Editing an antibody Fv against a Campylobacter concisus DUF1566 protein

The target is a DUF1566 domain-containing protein from Campylobacter concisus, possibly just one domain of it: HAEELSTACYRDNDKNVVICSEKKLGRLMWQDEKQSFQGTWEQAQEYCKIVNLAGYRDWRLPTETELLSITERSNPALNTAFKYIADPKYSDYWSQTKYAIGSSYPWFVGFSLGYAGWNCVYCRLFVRCVRQY

The starting Fv, with its heavy chain (HC) and light chain (LC) each numbered sequentially, is: VH: QVQLVQSGAEVKKPGSSVKVSCKASGGTSSNYVISWVRQAPGQGLEWMGGIFLLLEKPNYAQKFQGRVTITADESTSTAYMELSSLRSEDTAVYYCARHDVGPRYFEFWGQGTLVTVSS VL: DIVMTQSPDSLAVSLGERATINCKSSQSLFHRTMQKNLLAWYQQKPGQPPKLLIYWASTRESGVPDRFSGSGSGTDFTLTISSLQAEDVAVYYCQQYLSRLLTFGQGTKVEIK

Predicted complex (target, then binder):
Amino acid sequence: HAEELSTACYRDNDKNVVICSEKKLGRLMWQDEKQSFQGTWEQAQEYCKIVNLAGYRDWRLPTETELLSITERSNPALNTAFKYIADPKYSDYWSQTKYAIGSSYPWFVGFSLGYAGWNCVYCRLFVRCVRQY
Amino acid sequence: QVQLVQSGAEVKKPGSSVKVSCKASGGTSSNYVISWVRQAPGQGLEWMGGIFLLLEKPNYAQKFQGRVTITADESTSTAYMELSSLRSEDTAVYYCARHDVGPRYFEFWGQGTLVTVSS
Amino acid sequence: DIVMTQSPDSLAVSLGERATINCKSSQSLFHRTMQKNLLAWYQQKPGQPPKLLIYWASTRESGVPDRFSGSGSGTDFTLTISSLQAEDVAVYYCQQYLSRLLTFGQGTKVEIK
């Protein structure tokens, strides 16, 4: 039986956060609220700076690698500790990681299909903020 | 300039396992996936799974879940595919192929490893 | 799973003539956010690994001759070789990468008539 690896995560239902431990990334606390912010890449970065959740104000936009760490084989392709996803069929989430060719192409991760992409600087995508725990 | 070099051909008996290696060279980061694609004689291409090298995190095709184990050693840029409980229909050329963590088209391919399963 | 169906299974074309290979997917390959069709074409010659020809349905990979072109959108895609050369004898595969469960068409063998 081949083992399907996933990031170890658990949800704090009182605080609406998910805490994940990953060997290379350490412990991360993720926003998991019913309402997901949606905006341009610039708006997404500013949104995470102002989030006050679980008594913390040091939230940020995740890197592409951090978002990929919470993907799963499930449908939607999001770790099952998470309670909320904006739209399970079309949920693309911004990352802070910039595409190496030109500065106008930030990365995003889609959880309907579990992949990363770019070429959508002016699109309004969803946001799931993260912080180091 | 990316190159993928695979381990050599193997002859195996039914019920045994095989482990094929794929070493990547010509890059400066581990932000890519090594996938395994097999091709039985006279047949088409079949994706088996892959591994995100940076996180050493595998993903498997449903058909191979439970029989395939894909691992990696990021420090040597080497991925491994182990297929267990071999059957004669597992006779195939096994390719590794590389794509970035974005869209999953295969820009770079290894030379292929023939695995023959015969009694 | 997204099923990829190619037609024809084999094709014989005279040197210098046009070869046309069709690929149909069981669901649309258009990604709304990227505004791209997530389909690739590969060429595989005997004894060799596949070689990427086209990605995003119509973008030619570096080093691929201009005679190869991809077209189509949604569920219907076409690979065209505008003037078949001897070295183009191969099996051609389409592949979708919209789903994380990657799938290939069954292949189309192109031969010289």
């Amino acid at each position: 039986h081949a083992e399907e690896l996933s990031t170890a995560c658990y949800r704090d239902n009182d605080k609406n956060v998910v805490i994940c431990s990953e060997k290379k990334l350490g412990r991360l606390m993720w926003q998991d609220e019913k309402q997901s912010f949606q905006g341009t890449w610039e708006q997404a970065q500013e949104y995470c700076k102002i989030v006050n959740l679980a008594g913390y104000r040091d939230w940020r936009l995740p890197t592409e690698t951090e978002l990929l760490s919470i993907t799963e084989r499930s449908n939607p392709a999001l770790n099952t500790a998470f309670k909320y996803i904006a739209d399970p069929k079309y949920s693309d989430y911004w990352s802070q990681t910039k595409y190496a060719i030109g500065s106008s192409y930030p990365w995003f991760v889609g959880f309907s299909l579990g992949y990363a992409g770019w070429n959508c600087v002016y699109c309004r995508l969803f946001v799931r903020c993260v912080r180091q725990y | 300039q990316v190159q993928l070099v695979q381990s050599g051909a193997e002859v195996k008996k039914p019920g045994s396992s095989v482990k094929v290696s794929c070493k990547a060279s010509g890059g400066t980061s581990s932000n890519y996936v090594i996938s395994w694609v097999r091709q039985a004689p006279g047949q088409g291409l079949e994706w088996m799974g892959g591994i995100f090298l940076l996180l050493e995190k595998p993903n498997y095709a449903q058909k191979f879940q439970g029989r395939v184990t894909i691992t990696a050693d990021e420090s040597t840029s080497t991925a491994y595919m182990e297929l267990s409980s071999l059957r004669s229909e597992d006779t195939a050329v096994y390719y590794c192929a590389r794509h970035d963590v974005g869209p999953r088209y295969f820009e770079f391919w290894g030379q292929g490893t023939l695995v023959t399963v015969s009694s | 799973d997204i099923v990829m169906t190619q037609s024809p299974d084999s094709l014989a074309v005279s040197l210098g003539e046009r070869a046309t290979i069709n690929c149909k997917s069981s669901q649309s390959l258009f990604h709304r956010t990227m505004q791209k069709n997530l389909l690739a074409w590969y060429q595989q010659k005997p004894g060799q690994p596949p070689k990427l020809l086209i990605y995003w349905a119509s973008t030619r990979e570096s080093g691929v001759p201009d005679r190869f072109s991809g077209s189509g959108s949604g569920t219907d895609f076409t690979l065209t070789i505008s003037s078949l050369q001897a070295e183009d004898v191969a099996v051609y595969y389409c592949q979708q990468y919209l789903s994380r469960l990657l799938t290939f068409g069954q292949g189309t063998k192109v031969e010289i008539k």

Every structure and outcome here reflects a computed prediction, not a laboratory measurement.

Round 1 tries LC L101W: a better binder, by prediction. In CDR-L3, Leu101 only grazes the target's Arg73, whereas tryptophan rests against Glu72, Arg73 and Ala77. The broad ring probably covers loop surface that leucine cannot reach. Nearby, LC Asp1 gains a salt bridge to target Arg73, while HC Gln62 loses its hydrogen bond to that residue. This design becomes the template for further edits.

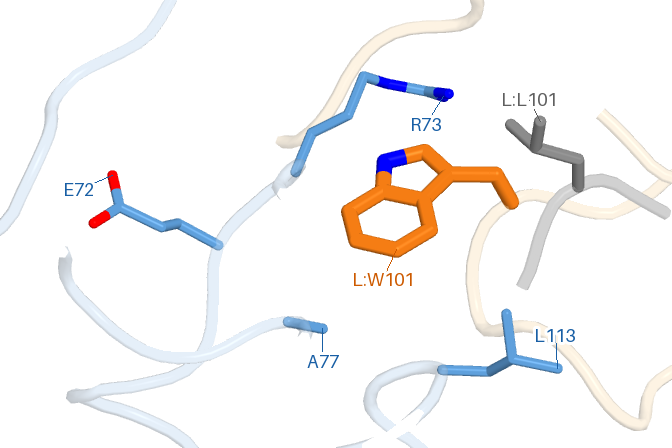
LC L101W beside target Glu72, Arg73 and Ala77, with the old side chain gray, the new one orange and target residues blue. In every panel, a dashed line is a polar contact in that particular model; the text follows the consensus of the predictions, so the two can differ.

Under HC L55F + LC L98V, in round 2, predicted affinity moves sharply downward. In the template, HC Leu55 of CDR-H2 nestles against the target's Leu25, Thr65 and Ser69, and LC Leu98 of CDR-L3 lies on its Leu113 and Tyr115. The variant cannot be placed reliably on the target, so its contacts are unknown. Phenylalanine may crowd the first site, or valine may fall short of the second. Neither edit is kept.

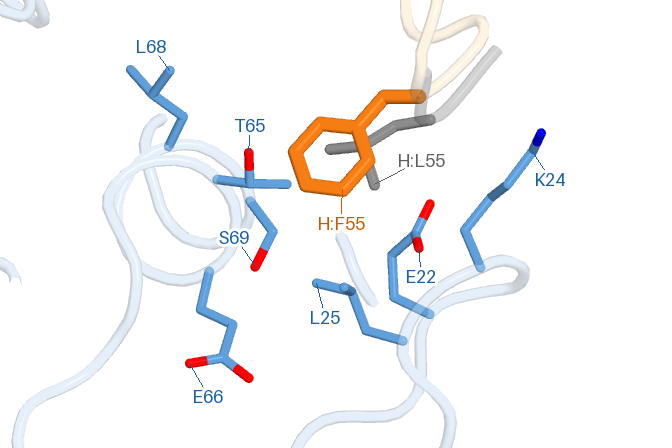
HC L55F with target Leu25, Thr65 and Ser69.

In round 3, it would seem that HC L55Q + LC T33D leaves predicted affinity much lower. No dependable complex emerges. Glutamine puts a polar amide where leucine supplied nonpolar packing. LC Thr33, in CDR-L1, hydrogen-bonds to the target's Asp92 and touches Phe108 and Asn119, so aspartate there could set two negative charges against each other. Either change could be responsible, and the template stays.

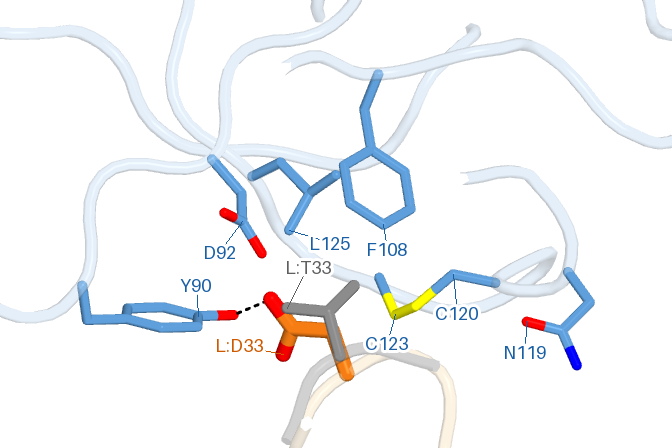
LC T33D with target Asp92, Phe108 and Asn119.

Round 4 concerns HC E56Y, and modelled binding worsens greatly. Glu56, in CDR-H2, forms salt bridges with the target's Lys23 and Lys24. Tyrosine has no charge to offer them, and the variant finds no convincing pose. This lone edit suggests that pairing with the lysines matters, so glutamate remains.

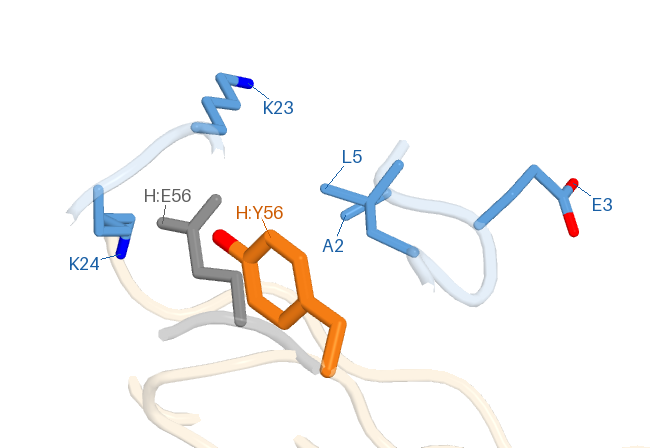
HC E56Y with target Lys23 and Lys24.

As far as predicted binding goes, HC L55I in round 5 is about neutral. Isoleucine keeps leucine's contacts with target Leu25 and Thr65 and trades Ser69 for Lys24, while HC Phe52 slips off target Thr65. An aliphatic side chain of the same size appears to serve equally well. The template keeps leucine.

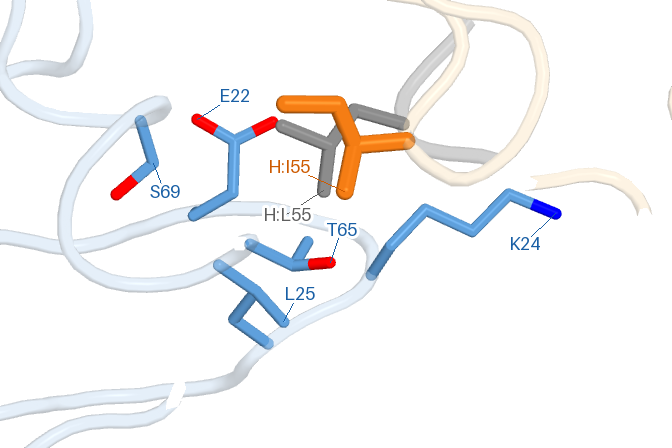
HC L55I with target Lys24, Leu25, Thr65 and Ser69.

The binder with HC G102E, in round 6, is expected to bind far less avidly than the template. Gly102, in CDR-H3, lies just within reach of the target's Glu64, Trp107 and Ala116. The variant has no trustworthy pose to inspect, but glutamate could crowd this spot, repel Glu64 or restrict a backbone that needs glycine's freedom. The edit is dropped.

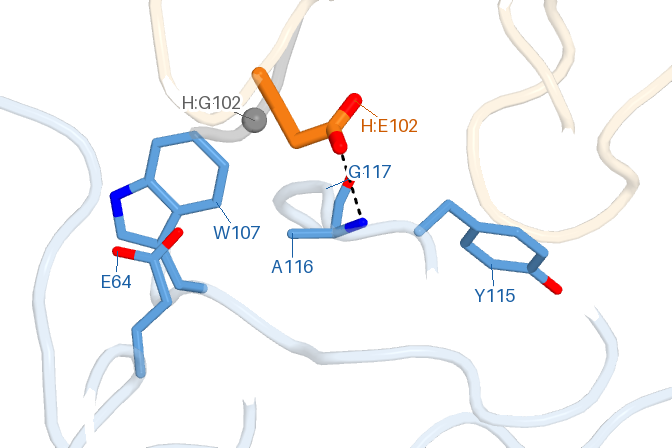
HC G102E with target Glu64, Trp107 and Ala116.

Round 7 brings LC M34N: a worse binder in the prediction. Met34, in CDR-L1, leans on the target's Phe108 and Gly117, a surface suited to a flexible, nonpolar chain. Asparagine is shorter and polar and probably cannot replace that packing, though the modelled complex is too uncertain to show it. Methionine stays.

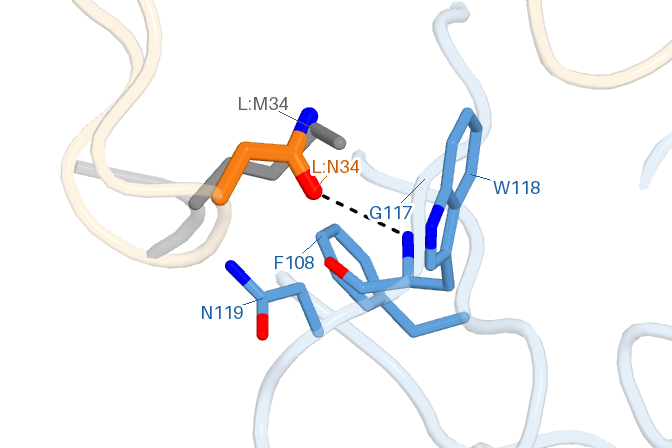
LC M34N with target Phe108, Gly117 and Trp118.

Under HC N31R + LC W101D, in round 8, computed affinity moves upward. HC Asn31, in CDR-H1, merely brushes the target's Glu64 and Thr65, while the longer, positive arginine forms a salt bridge with Glu64. LC Asp101 gives up tryptophan's packing on target Glu72, Arg73 and Ala77 and holds no lasting contact, and the LC Asp1 salt bridge also goes. The new charge pair at Glu64 is a plausible source of the gain, but neither edit is tested alone here. Both enter the template.

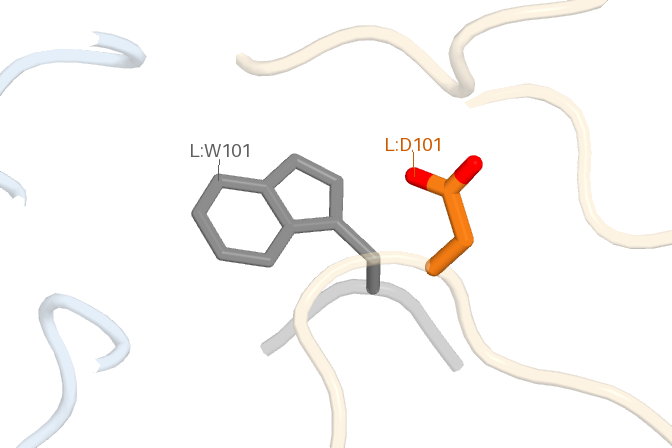
LC W101D, with the old binder laid onto the new pose and no target residue close enough to draw.

In round 9, HC K57R + HC P103E would seem to leave predicted affinity about where it was. In CDR-H2, Arg57 keeps lysine's hydrogen bond to the backbone of target Thr71 and adds one to that of Leu68. In CDR-H3, Pro103 only skims target Ala116 and Trp118, whereas glutamate hydrogen-bonds to Tyr99 and Trp118 and lies against Trp107. HC Phe52, however, loses its packing on target Leu68. The new bonds may only repay that loss and the cost of shedding water from charged groups. The template is unchanged.

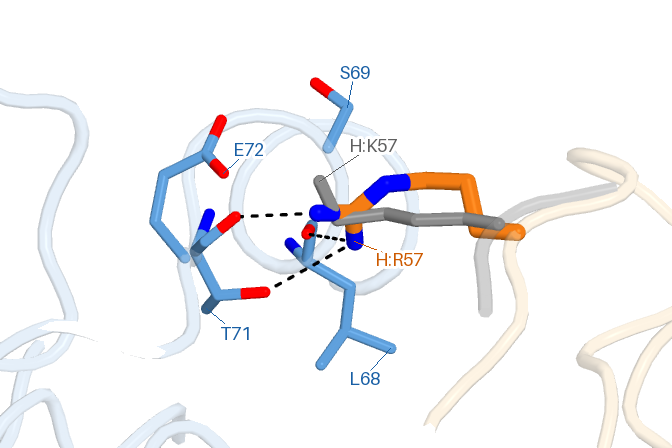
HC K57R with target Leu68, Ser69 and Thr71.

The edits of round 10 are HC L54A + LC R100F, and modelled binding improves. HC Leu54, in CDR-H2, has only glancing contact with target Lys24 and Thr65, so alanine sacrifices little. LC Arg100, in CDR-L3, hydrogen-bonds to the backbone of target Arg73 and Ser74 and lies against Arg73. Phenylalanine gives up those bonds and packs against Glu72 and Arg73. A neutral ring may suit this loop better than a positive charge beside Arg73, although the credit cannot be divided between the edits. Both are carried forward.

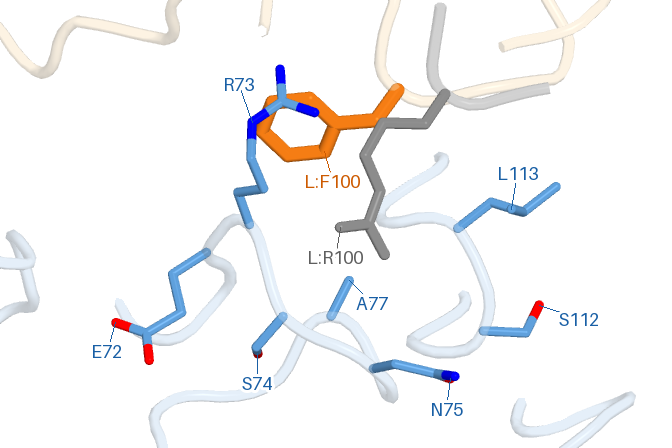
LC R100F with target Glu72, Arg73 and Ser74.

For predicted binding, LC D101W in round 11 is detrimental. In the current template, Asp101 does form a salt bridge with the target's Arg73. Tryptophan replaces it with packing alone, and LC Phe100 loses contact with target Glu72. Tryptophan outperformed leucine earlier, but with a ring already next door, a complementary charge seems worth more than a second ring. Aspartate stays.

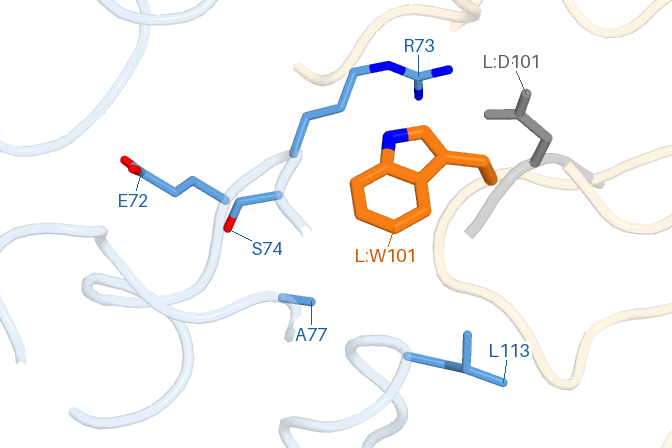
LC D101W with target Glu72, Arg73 and Ala77.

With HC V101I + LC L98I, in round 12, the binder is predicted to bind less avidly than the template. HC residue 101, in CDR-H3, sits against the target's Leu68 as either valine or isoleucine. LC Leu98 rests on target Leu113, while isoleucine makes only faint contact with Leu113 and Tyr115. The looser packing is visible, but this pair cannot show which edit does the harm. Both are set aside.

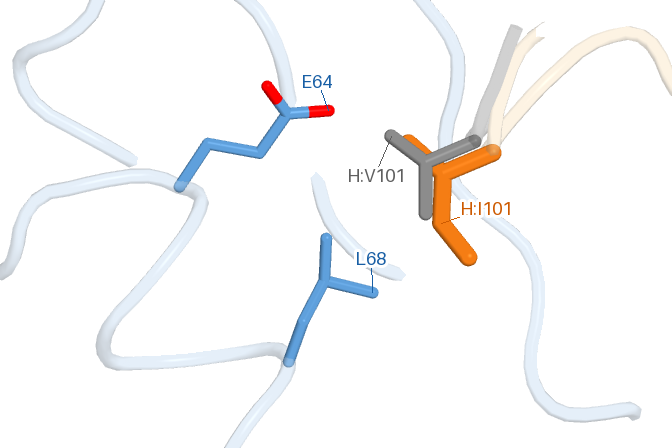
HC V101I with target Glu64 and Leu68.

Round 13 tests LC L98I alone: essentially no change in predicted binding. The contact with target Leu113 loosens just as before, so that alone does not account for the previous loss. Suspicion shifts to HC V101I, by itself or in combination, though its contacts do not reveal why. The template retains Leu98.

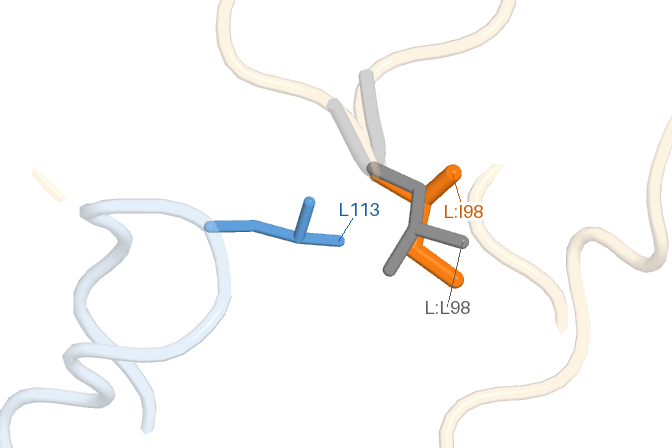
LC L98I with target Leu113.

Under HC T28S, in round 14, computed affinity hardly moves. Neither threonine nor serine at this CDR-H1 position keeps in contact with the target, so removing a methyl group probably matters little. HC Phe52 picks up a contact with target Thr65, to no evident benefit, and the edit is not adopted.

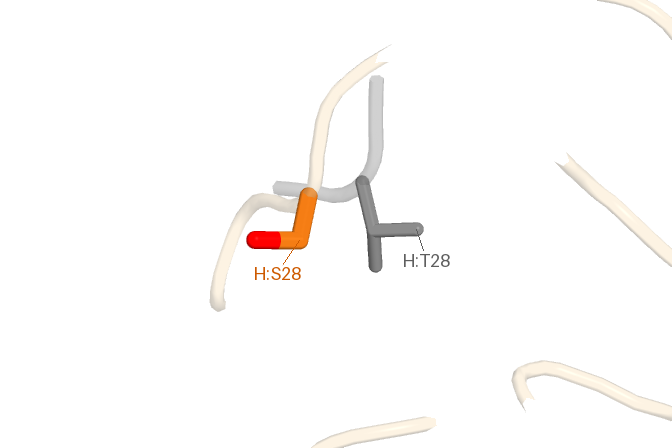
HC T28S, with no target residue close enough to draw.

In round 15, it would seem that HC V101I + LC M34Q leaves predicted affinity lower. HC Ile101 again meets target Leu68. LC Met34 now spreads over the target's Phe108, Tyr115, Gly117 and Trp118. Glutamine hydrogen-bonds to Tyr115 and the Trp118 backbone but packs only on Trp118. Polar bonds may be a poor exchange for that aromatic contact, yet V101I is already suspect, so the cause remains open. The template stands.

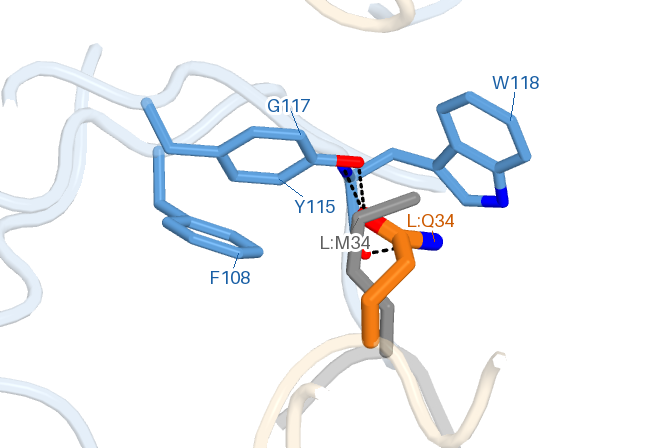
LC M34Q with target Phe108, Tyr115, Gly117 and Trp118.

The best design is the round 10 template, which carries HC N31R + L54A and LC R100F + L101D. It is predicted to bind far better than the starting Fv, with moderate confidence in the modelled interface. Its sequence is: VH: QVQLVQSGAEVKKPGSSVKVSCKASGGTSSRYVISWVRQAPGQGLEWMGGIFLALEKPNYAQKFQGRVTITADESTSTAYMELSSLRSEDTAVYYCARHDVGPRYFEFWGQGTLVTVSS VL: DIVMTQSPDSLAVSLGERATINCKSSQSLFHRTMQKNLLAWYQQKPGQPPKLLIYWASTRESGVPDRFSGSGSGTDFTLTISSLQAEDVAVYYCQQYLSFDLTFGQGTKVEIK

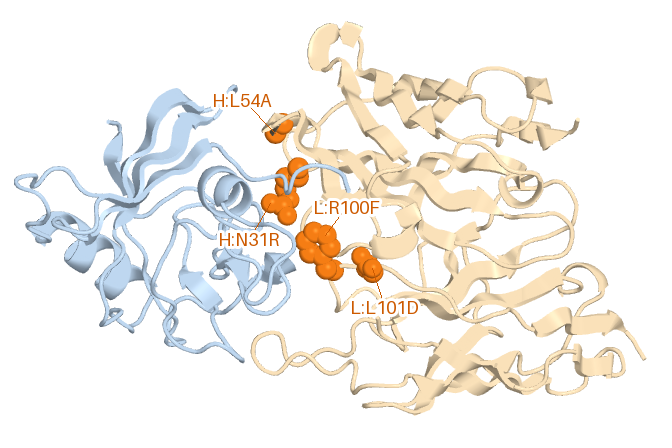
The whole final complex, with the target pale blue, the binder pale orange and side chains that differ from the start shown as orange spheres.

Against this target, the predictions favor complementary charges at several sites: HC Glu56 for the target's Lys23 and Lys24, LC Asp101 for its Arg73, and, on the evidence of a paired edit, HC Arg31 for its Glu64. They also favor nonpolar packing, with leucine or isoleucine at HC 55 against target Leu25 and Thr65, valine at HC 101 against Leu68, and methionine at LC 34 across the aromatic patch around Phe108. LC Phe100 appears to suit the target's Glu72 and Arg73, and neutral LC Thr33 supplies a hydrogen bond to its Asp92.

The predictions argue against replacing HC Glu56 with tyrosine, HC Gly102 with glutamate or LC Met34 with asparagine, and against tryptophan at LC 101 once Phe100 is present. Phenylalanine or glutamine at HC 55, isoleucine at HC 101, aspartate at LC 33, glutamine at LC 34 and valine at LC 98 call for caution, though each fares poorly only as part of a pair. Extra hydrogen bonds do not by themselves promise a predicted gain, especially when packing is lost alongside them.